Researcher: The target is an Agromyces 2-amino-4-hydroxy-6-hydroxymethyldihydropteridine diphosphokinase: MALFRPRRNEHGTRAVLALGSSLGDREGTIGQAIADVDMLRETRVEAISPTYETVAITDEGADPDAPAYLNCVISIRTDLSPHALLDAVHTIERGHGRVRDEHWGPRTLDIDIITFGSLEMMDATLTIPHPRAWQRAFVLQPWLDIEPRAVIPGYGRIDELRAVAFDEVTPYVPDRDDS

The starting design is a 73-residue minibinder: MSEEEREEEMKEFMEMAEALLDEILEVFEEQFEALEENGGSEEDFEALERIFMQRLKNYYKLVEKQKLAILEQ

Co-folded model of the target and the binder:
């Protein structure tokens, strides 16, 4: 289910982030990561996509017993520079990263900057639009859910890109309260 | 910036840029293979080709832009 926040502040640059988690309490990890992003200085979350799930694929085929990824996309408004945002999301990832003494083992949280306004840039540490993640259905489908007319600077409409992205994605339905 | 430092920065950037090009080509091959396996239409292949050519055009545009920025420091 997509969530939208009424606009209150028109300052800052709109950016799109992709979030993914494959270990432990995946839904809880994504939820906390979104809250952490919303708490960043000069930043707020404006929309949250529905969550999608991908079944793990091994050399022997689909493995329903392996942990699947949960993925979603969020849009944010930020006054941070692109590199400051990169540093901030890396810090959030580390806070949800490897916890060697936990029962569940290391947790994986990935946060990718997909777009940053209309910016097109590439340097040794950052490429915007993201070099790879935006070409995948597990990014494009949730993005379409919150921004169906999105255009990637320099590349085109995401609905057209979605049409040629063939990785399998399934809407995620959380367990009921008795779970 | 010394000429030696500029040359090292250029080398590091070009190594990253070459790795990125390899990733771009890998994604294209994956998408092309998926279209073949799924029985994609001629229109689907044409769309994939347009998207890929635009991706390459932008890649080279950005690489040249950054090379010039390094040289002008």
């Amino acid at each position: 289910m997509a969530l939208f926040r009424p606009r209150r502040n028109e300052h800052g640059t709109r950016a799109v982030l992709a979030l993914g988690s494959s270990l432990g309490d995946r839904e809880g990890t994504i939820g906390q990561a979104i809250a952490d992003v919303d708490m960043l200085r000069e930043t707020r979350v404006e929309a949250i996509s529905p969550t999608y799930e991908t079944v793990a694929i091994t050399d022997e085929g689909a493995d329903p017993d392996a942990p699947a990824y949960l993925n979603c996309v969020i849009s944010i408004r930020t006054d941070l520079s692109p590199h400051a945002l990169l540093d901030a999301v890396h810090t959030i990832e580390r806070g949800h990263g490897r916890v060697r003494d936990e029962h569940w083992g290391p947790r994986t949280l990935d946060i990718d900057i997909i777009t940053f306004g209309s910016l097109e840039m590439m340097d040794a540490t950052l490429t915007i639009p993201h070099p790879r993640a935006w070409q995948r259905a597990f990014v494009l489908q949730p993005w379409l859910d919150i921004e169906p007319r999105a255009v990637i600077p320099g590349y085109g409409r995401i609905d057209e890109l979605r049409a040629v992205a063939f990785d399998e994605v399934t809407p995620y339905v959380p367990d009921r309260d008795d779970s | 910036m010394s000429e030696e430092e500029r040359e090292e920065e250029m080398k590091e950037f070009m190594e990253m840029a070459e790795a990125l090009l390899d990733e771009i080509l890998e994604v294209f091959e994956e998408q092309f293979e998926a279209l073949e396996e799924n029985g994609g239409s001629e229109e689907d292949f044409e769309a994939l080709e347009r998207i890929f050519m635009q991706r390459l055009k932008n890649y080279y545009k950005l690489v040249e832009k950054q090379k010039l920025a390094i040289l002008e420091q």

How does it sit?

Modeller: All structures and binding changes here are predictions, not measurements. Two binder helices cover a target surface running from Met122 past Trp134 and Tyr155 to Phe166. Residues we name from 120 upward are the target's; lower numbers are the binder's.

Researcher: What about Glu30→Tyr/Ala34→Leu/Arg55→Asp/Asn58→Asp? Glu30 pairs with Arg136, Ala34 touches Phe166, Arg55 reaches Pro131, Trp134 and Tyr155, and Asn58 meets Gly154 and Tyr155.

Modeller: Predicted affinity is far lower, with no reliable pose. Removing a salt bridge and adding carboxylates near aromatic rings may both hurt.

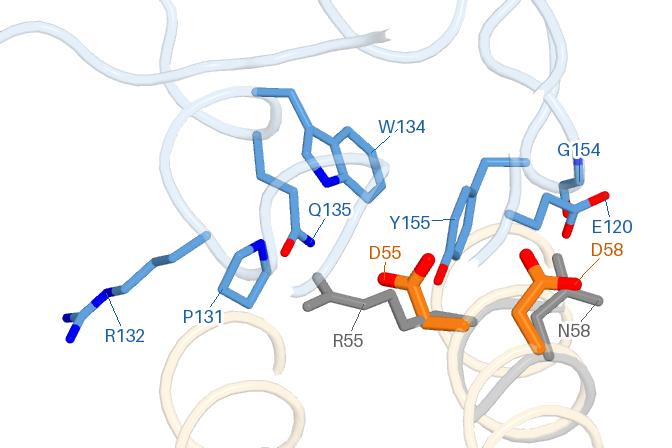
Arg55→Asp/Asn58→Asp overlaid on the earlier pose near Trp134 and Tyr155, with old side chains gray, new ones orange and target residues blue. The close-ups each come from a single predicted structure, whose polar contacts are dashed; only those that persist from model to model count as bonds in the text.

Researcher: And Leu20→Lys/Gln54→Thr? Leu20 rests on Met122 and Pro131; Gln54 hydrogen-bonds to Gly154's backbone.

Modeller: This mutant underperforms badly in silico. Its placement is too uncertain to show which substitution matters.

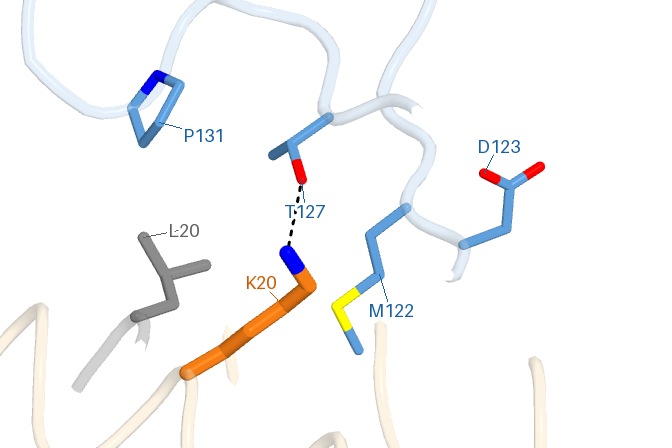
Leu20→Lys beside Met122, Asp123, Thr127 and Pro131.

Researcher: Asp44→Lys/Gln66→Asn? Asp44 grazes Val164, and Gln66 lies against Asp123.

Modeller: Predicted affinity is lower. Lys44 only brushes Ala163 and Val164, while the shorter Asn66 loses Asp123. Arg55 also releases Pro131 and Trp134, suggesting a shifted fit.

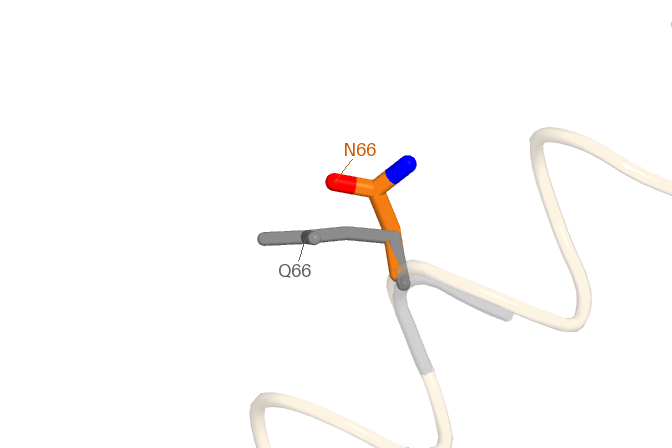
Gln66→Asn, with the old binder overlaid on the new pose and no target residue close enough to draw.

Researcher: Ala34→Leu/Arg55→Lys? Ala34 meets Phe166; Arg55 bonds to Pro131's backbone and leans on Trp134 and Tyr155.

Modeller: It falls far below the baseline in silico, with no dependable pose. Leucine might crowd Phe166, but the effects are inseparable.

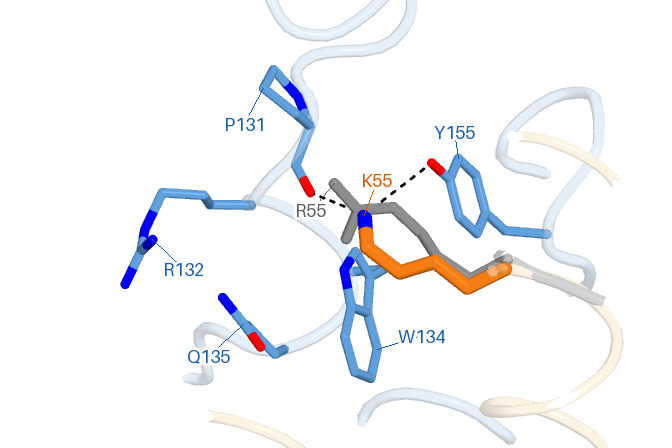
Arg55→Lys near Pro131, Trp134 and Tyr155.

Researcher: Phe13→Tyr/Gln31→Asn/Arg55→His/Gln66→Asn? Phe13 covers Met122 and Asp123, and Gln31 skims Gln135, Val164 and Phe166. Arg55 and Gln66 retain their starting contacts.

Modeller: Predicted affinity drops sharply, and no convincing complex emerges. Histidine may lack the reach needed at 55, among other possibilities.

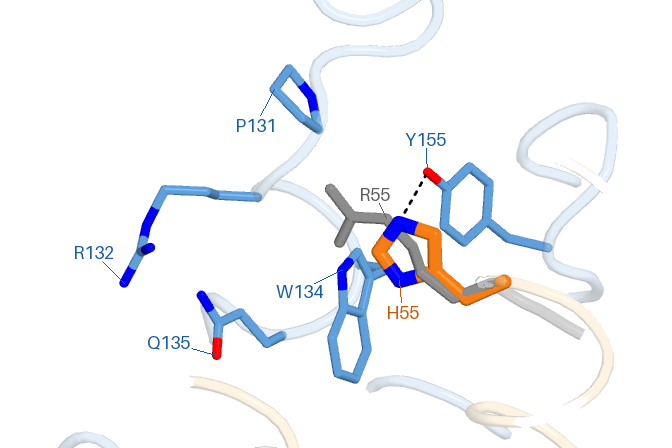
Arg55→His near Pro131, Trp134 and Tyr155.

Researcher: Val27→Ala/Gln54→Thr? Val27 touches Gln135, and Gln54 bonds to Gly154.

Modeller: Predicted affinity is higher, making this the baseline. Ala27 nestles against Arg132 and its backbone hydrogen-bonds to Gln135, while Thr54 touches Gly154 without the bond. A smaller residue at 27 may let the helix approach more closely, though both substitutions could contribute.

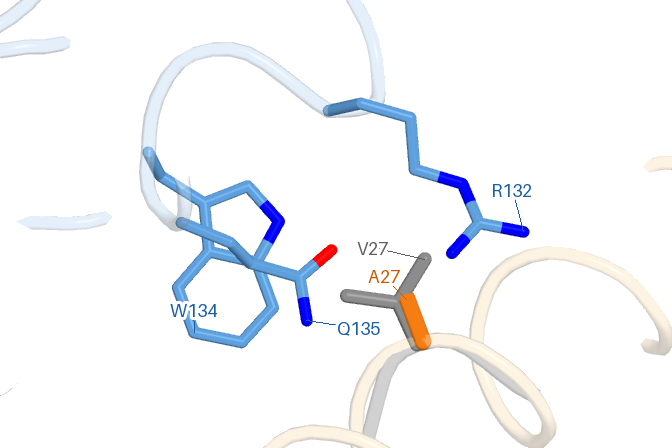
Val27→Ala near Arg132, Trp134 and Gln135, with the old binder overlaid on the new pose.

Researcher: Gln31→Ser alone? Gln31 now contacts Trp134 and hydrogen-bonds to Gln135 and Val164's backbone.

Modeller: It underperforms in silico. Serine keeps Trp134 and Gln135 but seems too short for the Val164 bond, and Leu35 loses Val164 too.

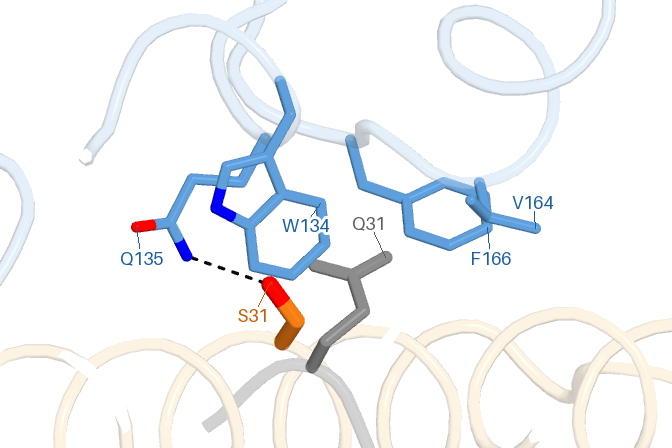
Gln31→Ser among Trp134, Gln135, Val164 and Phe166.

Researcher: Leu20→Ile/Leu35→Gln/Asp44→Gly/Leu62→Ile? Leu20 touches Met122, Leu35 both Val164 and Phe166, Asp44 Val164, and Leu62 Glu120.

Modeller: Predicted affinity is much lower. The isoleucines keep their partners, Ile62 adding Met122, but Gln35 holds only Phe166 and Gly44 scarcely reaches Val164. Thinner nonpolar cover may contribute, as may glycine and β-branched residues destabilizing the helices.

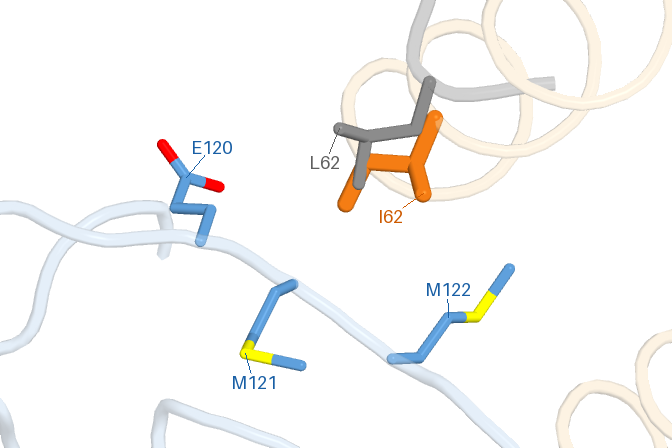
Leu62→Ile beside Glu120, Met121 and Met122.

Researcher: Thr54→Asn/Leu68→Glu? Thr54 sits against Gly154; Leu68 has no lasting target contact.

Modeller: The mutant underperforms in silico. Asn54 only skims Gly154 and Tyr155, and Glu68 stays clear. Threonine may fit that loop more snugly, but the lost salt bridge between Glu26 and Arg132 has no obvious local cause.

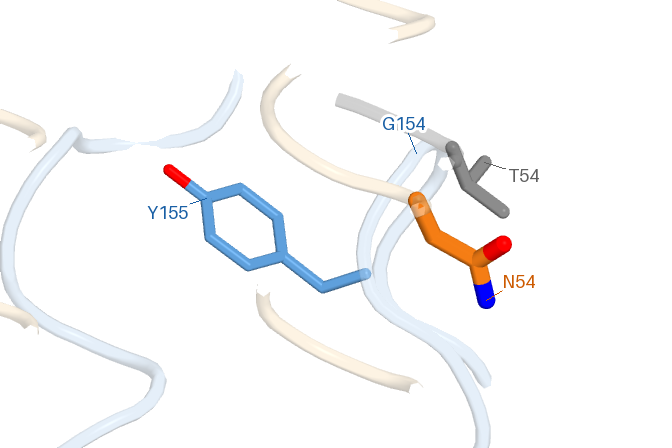
Thr54→Asn near Gly154 and Tyr155.

Researcher: Ala34→Asn/Asn38→Thr? Both original residues touch Phe166.

Modeller: Predicted affinity is lower. Asn34 still meets the ring, but Thr38 does not. Less cover there, and a polar group replacing alanine's methyl, could explain it.

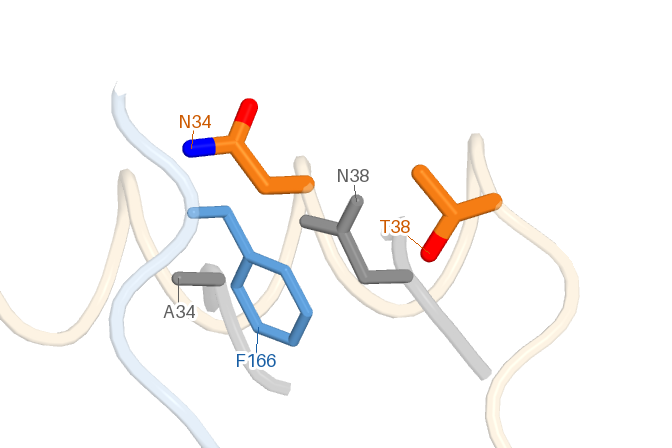
Ala34→Asn/Asn38→Thr beside Phe166.

Researcher: Leu20→Lys/Gln31→Ser/Asp44→Lys/Arg55→Lys? Leu20 contacts Met122, Gln31 reaches Trp134, Gln135 and Val164, Asp44 meets Val164, and Arg55 now bonds to and lies along Tyr155.

Modeller: It strongly outperforms in silico and becomes the baseline. Lys20 keeps Met122 and adds hydrogen bonds to Thr127 and Asp123's backbone, plausibly because lysine combines a nonpolar stem with a bonding tip. Ser31 holds Trp134 and Gln135, Lys44 holds Val164, and Lys55 rests on Tyr155, joined by Phe28. Each substitution appeared earlier in an underperforming mutant, so context evidently matters, and none earns sole credit.

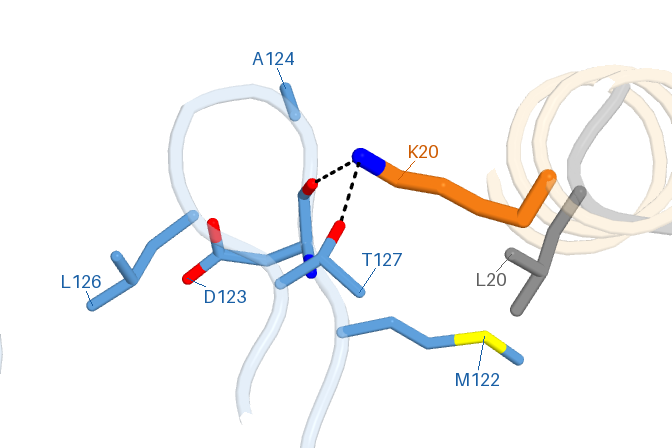
Leu20→Lys among Met122, Asp123, Ala124 and Thr127.

Researcher: Phe28→Lys? That ring lies against Trp134 and Tyr155.

Modeller: Predicted affinity plunges, leaving no credible pose. A charged chain is probably a poor replacement within this aromatic cluster.

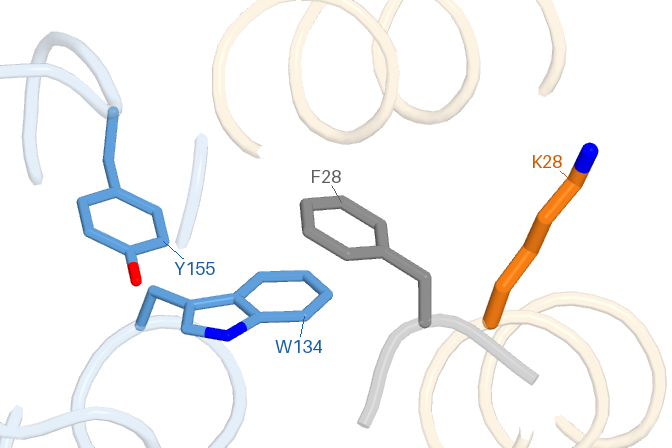
Phe28→Lys beside Trp134 and Tyr155.

Researcher: Asn58→Ser? Asn58 currently hydrogen-bonds to Glu120.

Modeller: This outperforms in silico and is carried forward. Serine keeps the bond, and Lys55 gains a backbone-to-backbone hydrogen bond with Gly154. The smaller side chain probably lets that loop settle closer.

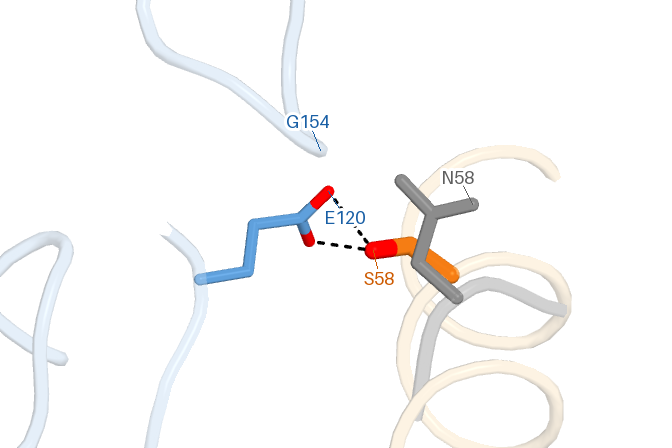
Asn58→Ser near Glu120 and Gly154.

Researcher: Glu23→Leu/Phe28→Asn/Leu35→Ala/Leu48→Phe? Glu23 touches Pro131, Phe28 both Trp134 and Tyr155, Leu35 Phe166, and Leu48 Trp134.

Modeller: Predicted affinity is far lower. Leu23 and Ala35 keep their partners and Phe48 spreads across Trp134, Gln135 and Phe166, but Asn28 disengages. Given the Phe28→Lys result, losing that ring is the leading suspect.

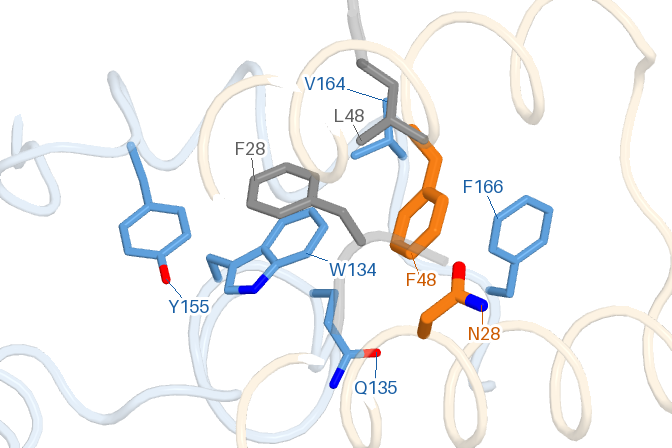
Leu48→Phe/Phe28→Asn around Trp134, Gln135, Tyr155 and Phe166.

Researcher: Phe13→Leu/Leu35→Met? Phe13 meets Met122, and Leu35 meets Phe166.

Modeller: Predicted affinity is essentially unchanged, so the baseline stays. Met35 adds Val164, while Leu13 hardly reaches Met122 and Glu30 loses Arg136. Gains and losses may cancel.

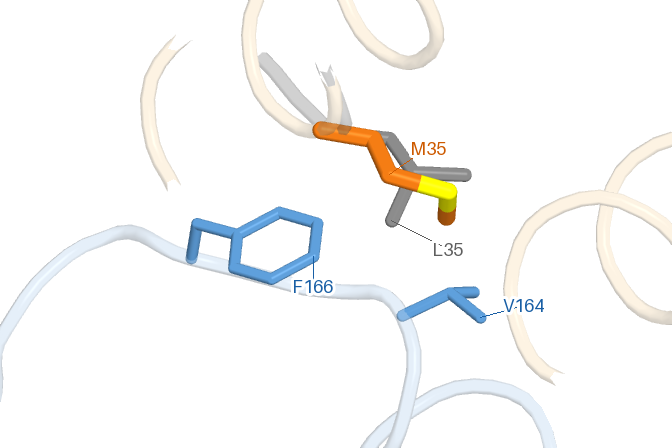
Leu35→Met beside Val164 and Phe166.

Researcher: Met16→Leu? Met16 spans Met122 and Asp123.

Modeller: It roughly ties in silico and is not adopted. Leu16 retains only Asp123, and Lys20 loses its bond to that residue's backbone, so these contacts appear to have some slack.

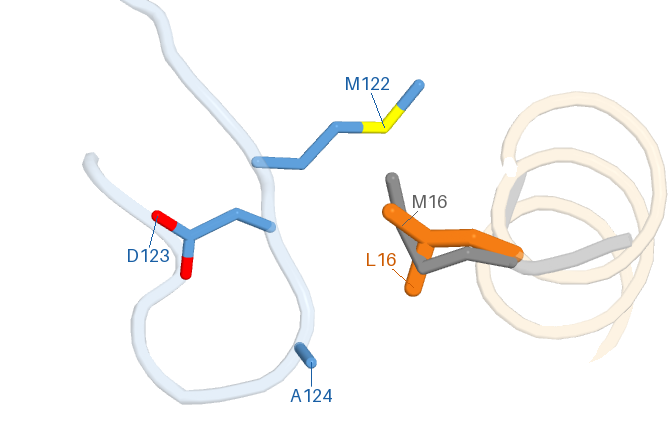
Met16→Leu near Met122, Asp123 and Ala124.

Researcher: Ala27→Leu/Ser31→Glu/Leu35→Arg/Lys55→Leu? Ala27 adjoins Arg132, Trp134 and Gln135, Ser31 the latter two, Leu35 Phe166, and Lys55 Gly154 and Tyr155.

Modeller: It underperforms heavily in silico, with no trustworthy pose. Bulk at 27 and new charges near aromatic rings are plausible causes, though neither is isolated.

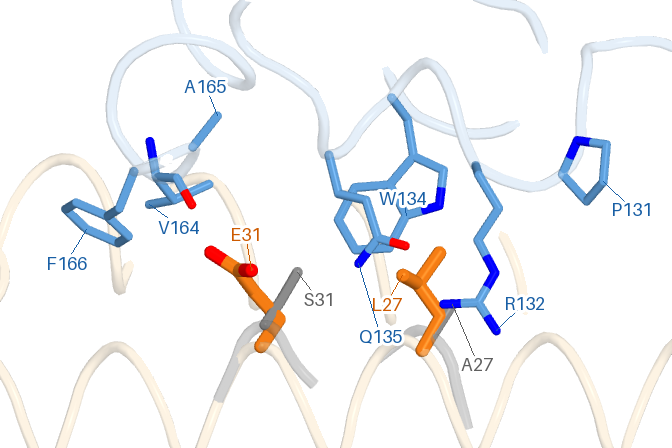
Ala27→Leu/Ser31→Glu overlaid on the earlier pose near Arg132, Trp134 and Gln135.

Researcher: Which design is best overall?

Modeller: The one carrying Leu20→Lys/Val27→Ala/Gln31→Ser/Asp44→Lys/Gln54→Thr/Arg55→Lys/Asn58→Ser. Its predicted affinity is far higher than the start's, and its interface is modelled with confidence.

Its sequence is: MSEEEREEEMKEFMEMAEAKLDEILEAFEESFEALEENGGSEEKFEALERIFMTKLKSYYKLVEKQKLAILEQ

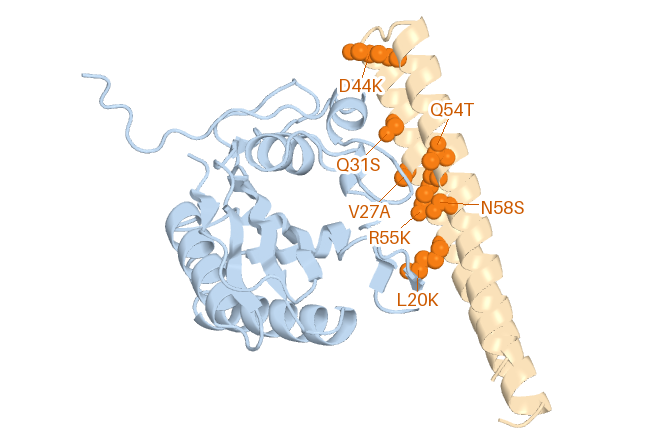
The final complex, with the target pale blue, the binder pale orange and side chains that differ from the start as orange spheres.

Researcher: What does this target want from a binder?

Modeller: The predictions favor an aromatic ring at 28 against Trp134 and Tyr155, with nonpolar support from Leu48 on Trp134, Ile51 on Leu161, and leucine or methionine at 35 on Phe166. They favor small residues where the helices approach closely: alanine at 27 by Gln135, and serine at 58 bonding to Glu120. Long, basic side chains suit 55 along Tyr155. Lys20, reaching Asp123 and Thr127, is favored only in combination, as are Ser31 and Lys44. Glu26 and Glu30 complement Arg132 and Arg136, while Phe13, Met16, Tyr59 and Leu62 cover Met122, with some latitude at 13 and 16.

Above all, the predictions argue against polar or charged replacements at 28. More tentatively, since these changes came in groups, avoid enlarging 27 or 34, shortening 55, or placing polar residues at 35.